The target is the molybdopterin synthase sulfur carrier subunit from Mucor.

Target sequence: MVDYIKVLYFAGVKDVTCKESEDVEIPADNWTLSDLTTLLITKYGDKLKELLSMSMYAIDMDYVEKDKESTTILKPNAEVAIIPPVSGG

Starting nanobody, numbered sequentially along the chain: EVQLVESGGGLVQPGGSLRLSCAASGRTISDYYIGWFRQAPGQEREFVALILPGGGTTDYSDSAKGRFTISRDNAKNTVYLQMNSLKPEDTGVYFCAAYSSGDPYKSYWGQGTQVTVSS

Modelled complex:
């Protein structure tokens, strides 16, 4: 059985991925937000890398601090939103 | 520091096959995400395939799915891209890149290998 999360893309992130959301397979190991970041950058390249560096993750509506990304484990069926920075409105 | 060298490119007829290699030095890459990308003249670099460390999970672009297979040989510190049923639109320079979840924003790139599919 393969476990998944749903990644939600907004604003400029959606423009780079050309998707509103994506189901992402979780390996059997304890996969973190840093692992998700690495996968997304590997898949979508430098444009997404720049946006992610300025964005925050929210898991099930709760923001995750960037210094906690390497220790935040992704659970099956989590909804992970990528929230780009709000610049002037 | 990781250094990557791609090889195995060349000229091939449509329908043919090539196997690209991404040989790493400086550090072992068994714990790295490895991606293959390609860039045709006048176009942006596009994703082709990736392989995760651990369980060997892979992903492919729509154009590669079913025709290309990414694999790794950790004993040789090398990642491969087997390309079958090649088409002229597969022509381009193929790059491999390495990423670590310990520092996701730092990437290491090879110099690329040319693949030309033409009759």
């Amino acid at each position: 059985m393969v476990d998944y999360i749903k990644v939600l893309y907004f604003a400029g992130v959606k423009d780079v991925t050309c998707k509103e959301s994506e189901d992402v397979e979780i390996p059997a190991d304890n996969w973190t937000l840093s692992d998700l970041t690495t996968l997304l950058i590997t898949k979508y390249g430098d444009k997404l890398k720049e946006l992610l560096s300025m964005s925050m993750y929210a898991i099930d509506m709760d923001y995750v601090e960037k210094d906690k990304e390497s220790t935040t484990i992704l659970k099956p069926n989590a909804e992970v939103a990528i929230i780009p920075p709000v610049s002037g409105g | 520091e990781v250094q990557l060298v791609e090889s195995g490119g060349g000229l091939v007829q449509p329908g043919g096959s090539l196997r690209l290699s991404c040989a790493a030095s400086g550090r072992t890459i068994s714990d790295y995400y490895i991606g293959w990308f390609r860039q045709a003249p006048g176009q942006e670099r596009e994703f082709v395939a990736l392989i995760l460390p651990g369980g060997g999970t892979t992903d492919y672009s729509d154009s590669a799915k079913g025709r290309f297979t990414i694999s790794r040989d950790n004993a040789k510190n090398t990642v491969y891209l087997q390309m079958n049923s090649l088409k002229p639109e597969d022509t381009g320079v193929y790059f491999c890149a390495a990423y670590s979840s310990g520092d996701p924003y730092k990437s290491y790139w090879g110099q690329g290998t040319q693949v030309t599919v033409s009759s």

All structures and binding changes described here come from computer prediction, not from lab measurement.

Trial 1 makes two changes to the starting nanobody, Y33Q and S107R. Y33, in CDR1, hydrogen-bonds to the target's W31 and D35 and packs against D35, T38 and L39, while S107, in CDR3, only grazes target K49. The pair is computed to be unfavorable, so the starting design remains the reference. The variant cannot be placed reliably on the target. Losing a well-connected ring is a plausible cause, but so is bringing an arginine near a lysine.

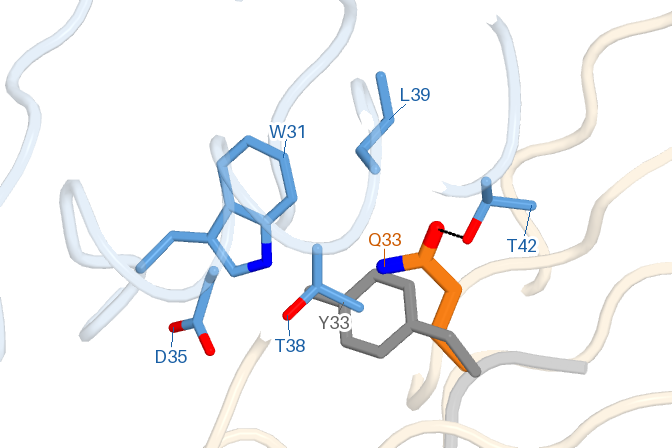
Y33Q beside target W31, D35, T38 and L39, with the old side chain in gray, the new one in orange and the target's residues in blue. Each close-up shows one of several predicted models, with close polar atoms joined by dashes; the text counts only contacts that most of the models share.

Trial 2 combines P104A and Y105N in CDR3. P104 rests on target T37 and T38. Y105 lies against target T37, I41, K49, L52 and S53 and hydrogen-bonds to the backbone of that L52. The computed effect is strongly unfavorable, and no dependable binding mode emerges. Asparagine probably cannot cover the surface that tyrosine does, and alanine gives up proline's rigidity, though the two effects cannot be separated.

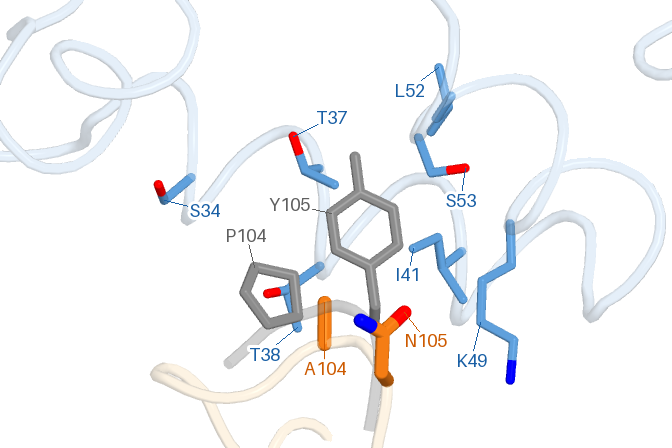
P104A and Y105N with target T37, T38, I41, K49, L52 and S53.

Trial 3 tests P104L alone, replacing the ring that sits on target T37 and T38. This is computed to be unfavorable, and again the pose is uncertain. Leucine offers plenty of nonpolar surface, so proline's contribution may be its compact shape or its restraint on the loop backbone.

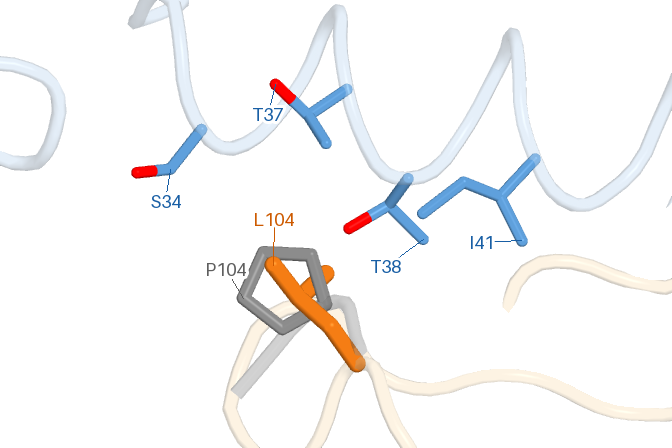
P104L near target S34, T37, T38 and I41.

In trial 4, S107N lengthens the side chain that brushes target K49. The change is computed to be neutral, and the reference stays. N107 forms a hydrogen bond to K49, and the nanobody's L50 picks up target L39. A bond to a flexible lysine often earns little, because water serves both partners about as well.

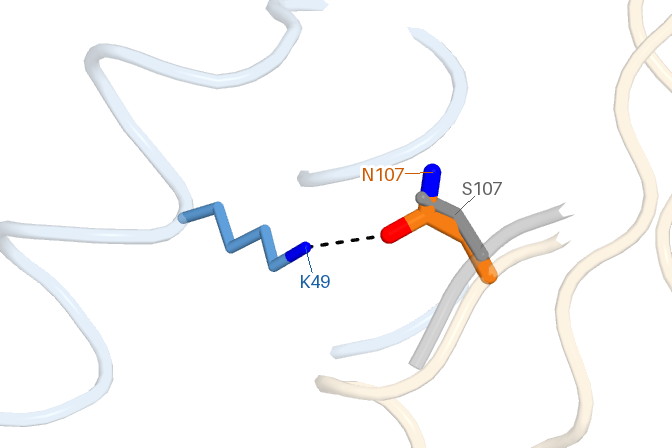
S107N next to target K49.

Trial 5 pairs S100T with S107G. Both CDR3 serines are marginal contacts, the first with target T38 and the second with target K49. Together the changes are computed to be favorable, and this design becomes the reference. T100 still only skims T38, and G107 makes no consistent contact. The nanobody's Y33 gains packing on target T42 but loses its packing and backbone hydrogen bond at D35, and the nanobody's L52 leaves target W31. These contacts do not clearly explain the gain. A branched threonine and a flexible glycine may let CDR3 settle differently.

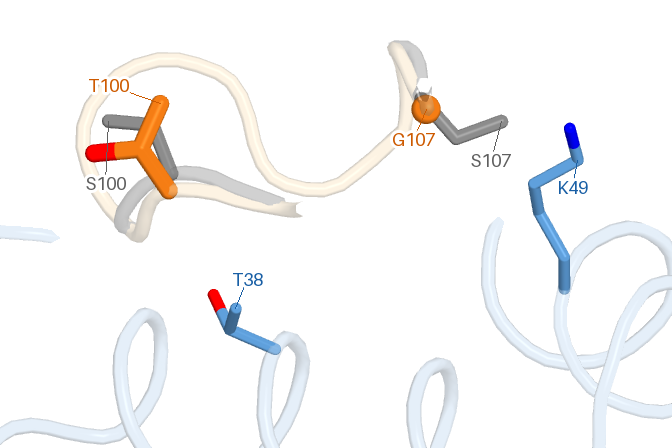
S100T and S107G with target T38 and K49.

Trial 6 introduces L50F in CDR2, where the leucine packs against target T42 and K43. The result is computed to be strongly unfavorable. F50 touches L39 and T42 but not K43. The nanobody's Y33 loses T42, while its S101 gains target S34. The rigid ring seems too bulky for this spot and may push its neighbors out of position on the target helix.

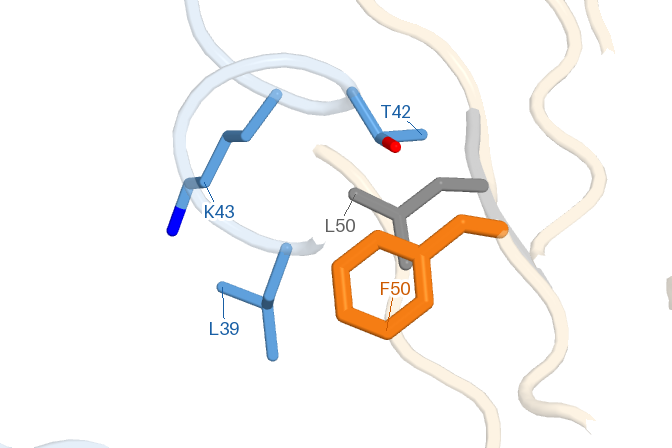
L50F against target L39, T42 and K43.

Trial 7 makes the single change G35S, at a CDR1 glycine that hardly reaches target T42. It is computed to be favorable and is carried forward in the new reference. S35 packs on T42 and hydrogen-bonds to its backbone. The nanobody's F37 also gains contact with T42, while Y99 loses it. Serine probably fills a small gap and supplies a polar partner for the target's main chain with little added bulk.

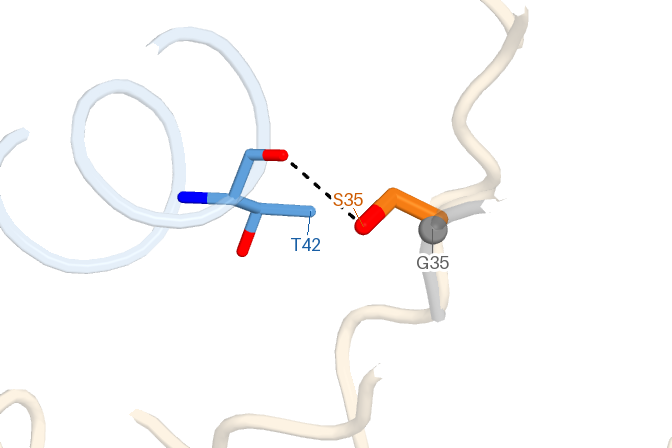
G35S beside target T42.

Trial 8 combines Y33L with L50F. In the reference, Y33 hydrogen-bonds to target W31 and D35 and packs on T38, L39 and T42, while L50 contacts L39, T42 and K43. The pair is computed to be highly unfavorable, with no trustworthy pose. Leucine cannot make the tyrosine's hydrogen bonds, but L50F was already costly alone, so the share due to Y33L is unknown.

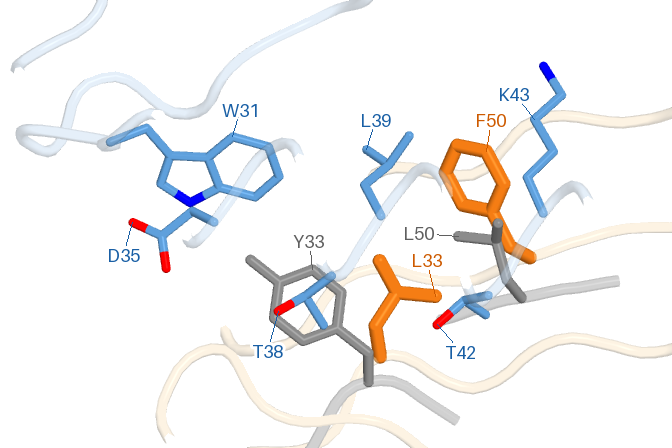
Y33L and L50F with target W31, D35, T38, L39, T42 and K43.

In trial 9, S35G removes the serine bonded to the backbone of target T42, and D59E extends a CDR2 aspartate that forms a salt bridge with target K43 while lying near target E22. The computed outcome is unfavorable. E59 keeps the salt bridge and adds packing on K43, but its charge remains close to the like-charged E22. G35 scarcely touches T42, and the nanobody's Y99 replaces F37 against that residue. Undoing the gain of trial 7 could account for the loss, leaving the effect of D59E unresolved.

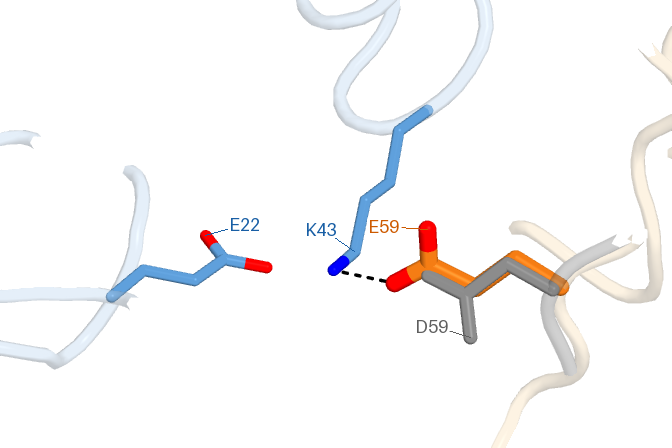
D59E with target E22 and K43.

Trial 10 makes Y99N, at a CDR3 tyrosine that packs on target I41. This is computed to be unfavorable. N99 gives up I41 and only brushes T42, and the nanobody's Y33 loses its hydrogen bonds to W31 and D35 along with its packing on T42. CDR2 gains contacts, with L52 on target W31 and T57 on target E25 and I26. The nanobody appears to shift, trading central interactions for peripheral ones.

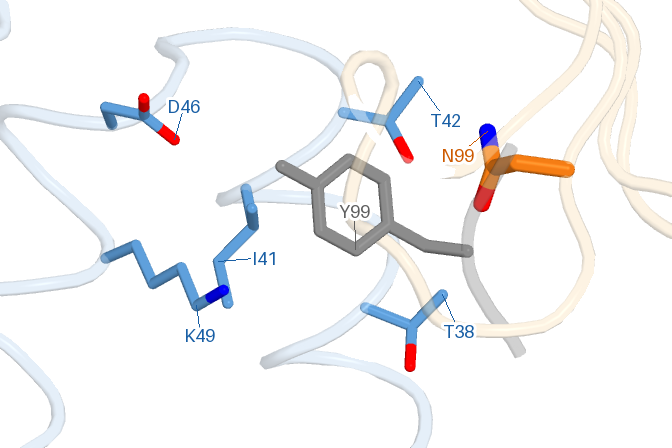
Y99N among target T38, I41, T42, D46 and K49.

Trial 11 combines Y33H and T100S, changing the tyrosine bonded to target W31 and D35 and the threonine that skims target T38. The two are computed to be strongly unfavorable. H33 still packs on T38, L39 and T42 but makes neither hydrogen bond. S100 remains a marginal contact, and the nanobody's L52 regains W31. Histidine is probably too short to reach the partners of the tyrosine hydroxyl, although T100S may also contribute.

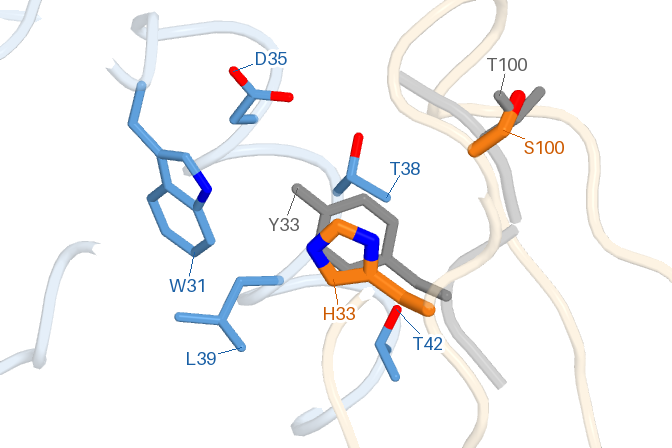
Y33H and T100S with target W31, D35, T38, L39 and T42.

Trial 12 tests S101L, at a CDR3 serine that packs on target D35 and hydrogen-bonds to it. The computed effect is large and unfavorable. L101 packs on S34 and D35 without the hydrogen bond. Elsewhere, Y33 loses its bond to target W31, Y105 loses its bond to the backbone of target L52, and L50 leaves target L39, though Y99 gains target T42. A bulky nonpolar group against a carboxylate is a poor match, and it seems to unsettle contacts well beyond its own site.

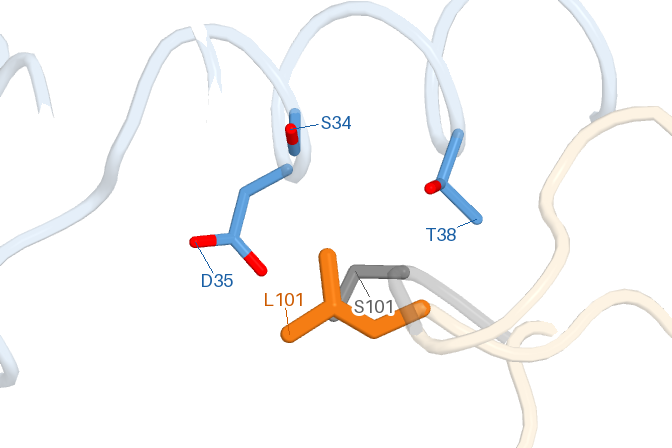
S101L beside target S34, D35 and T38.

Trial 13 applies P104L to the current reference, where the proline still rests on target T37 and T38. As in trial 3, it is computed to be unfavorable. This time the contacts can be read: L104 keeps T37 but exchanges T38 for S34, and the nanobody's Y99 gains a hydrogen bond to target D46. The similar outcome in two backgrounds supports the idea that proline suits the shape of this loop.

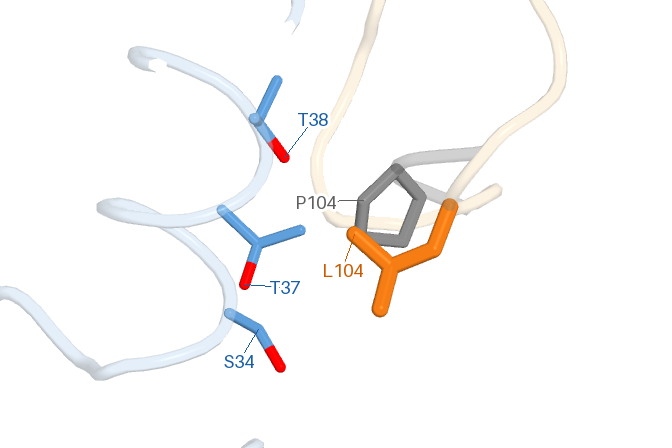
P104L with target S34, T37 and T38.

Trial 14 combines Y99N with G102R. Y99 packs on target I41, whereas G102, also in CDR3, has no persistent target contact. The combination is computed to be favorable and becomes the reference. N99 now hydrogen-bonds to target T42, and the backbone of the nanobody's S101 bonds to target T38, although P104 loses its contact there. R102 makes no stable contact itself. Since Y99N alone was unfavorable on the same reference, G102R makes the difference, perhaps by restricting the loop so that N99 and S101 line up with the helix. Whether it would help without N99 is untested.

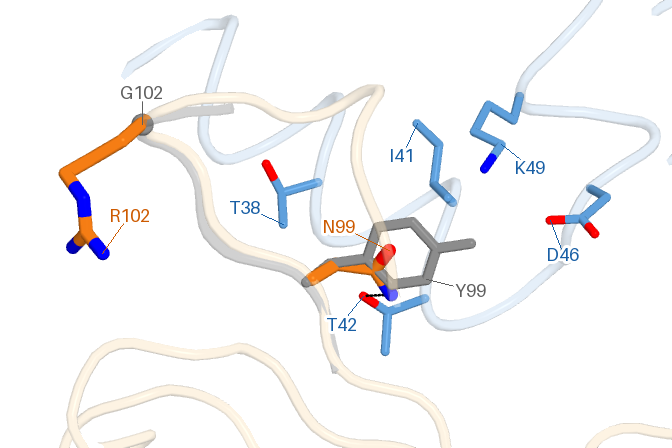
Y99N and G102R with target T38, I41, T42, D46 and K49.

Trial 15 pairs Y33W with T100S. Y33 has its two hydrogen bonds to target W31 and D35 and its packing on T38, L39 and T42, while T100 lightly touches T38. The prediction is unfavorable. W33 packs against all five of those residues but forms neither hydrogen bond. S100 stays marginal, and the backbone bond from S101 to target T38 disappears. Extra aromatic surface apparently does not replace a well-placed hydroxyl, though T100S again clouds the attribution.

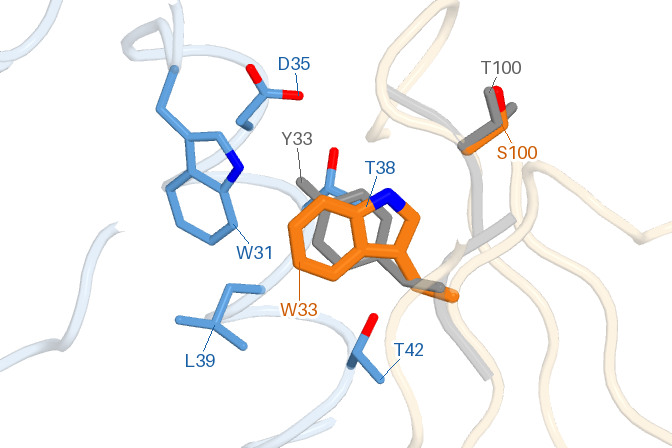
Y33W and T100S with target W31, D35, T38, L39 and T42.

Trial 16 makes S35Q and G107E. S35 sits against target T42 and bonds to its backbone, and G107 now just grazes target K49. These changes are computed to be markedly unfavorable, and the complex has no reliable pose. Glutamine may be too long for the gap that serine fills. Glutamate could in principle pair with K49, but it also removes glycine's flexibility, so either change may be responsible.

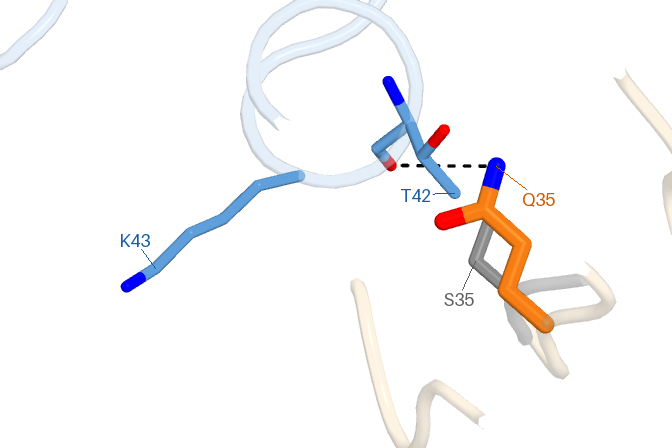
S35Q near target T42 and K43.

Trial 17 combines S101I and G107P. S101 packs on target D35, hydrogen-bonds to it and reaches target T38 through its backbone, while G107 makes only slight contact with target K49. The outcome is computed to be strongly unfavorable. I101 packs on S34 and D35 but loses both hydrogen bonds, and P107 packs on K49. N99 and P104 gain packing on target T38, yet N99 and L50 lose their hold on target T42, and Y105 loses its bond to the backbone of target L52. The resemblance to S101L suggests the same mismatch at D35, with the new proline possibly straining the loop as well.

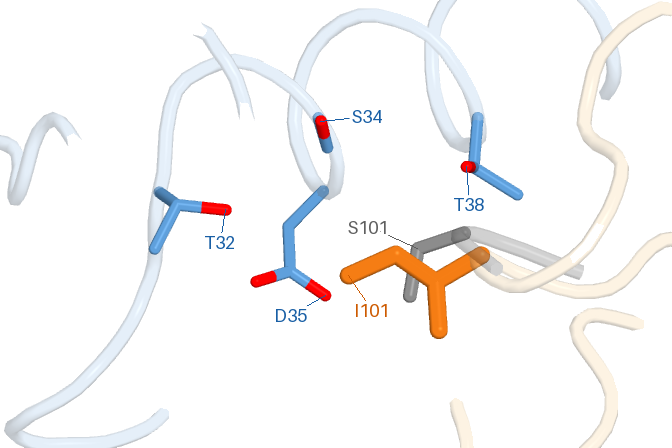
S101I with target S34, D35 and T38.

The best design overall is the one from trial 14, which carries G35S, Y99N, S100T, G102R and S107G. It is computed to be far more favorable than the start, and its interface is predicted with confidence.

Final sequence: EVQLVESGGGLVQPGGSLRLSCAASGRTISDYYISWFRQAPGQEREFVALILPGGGTTDYSDSAKGRFTISRDNAKNTVYLQMNSLKPEDTGVYFCAANTSRDPYKGYWGQGTQVTVSS

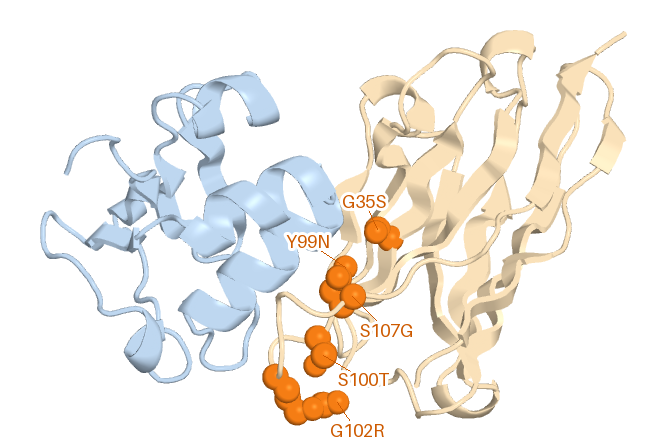
The final complex, with the target in pale blue, the nanobody in pale orange and the side chains that differ from the start as orange spheres.

The predictions favor a binder that grips the target helix running from D35 to K43 with close packing and well-placed hydrogen bonds. On the nanobody, position 33 is best served by tyrosine, whose ring covers target T38, L39 and T42 while it bonds to W31 and D35. All its replacements fared worse, although each came with a second change. Small polar side chains suit position 35, against target T42, and position 101, against target D35. Asparagine at 99 adds a bond to T42, but was favored only alongside R102.

Leucine at 50 and proline at 104 provide packing of the preferred size and shape, and Y105 spans the target patch around I41 and L52. At the edges, the nanobody's E44 and D59 keep salt bridges to target K47 and K43, though their value was not isolated. T100 and G107 were favored as a pair and, like R102, probably act through loop shape.

The predictions argue against a ring at 50, bulky nonpolar residues at 101, leucine at 104 and probably a long side chain at 35. They also discourage adding packing at the expense of the hydrogen bonds to target W31, D35 and T42.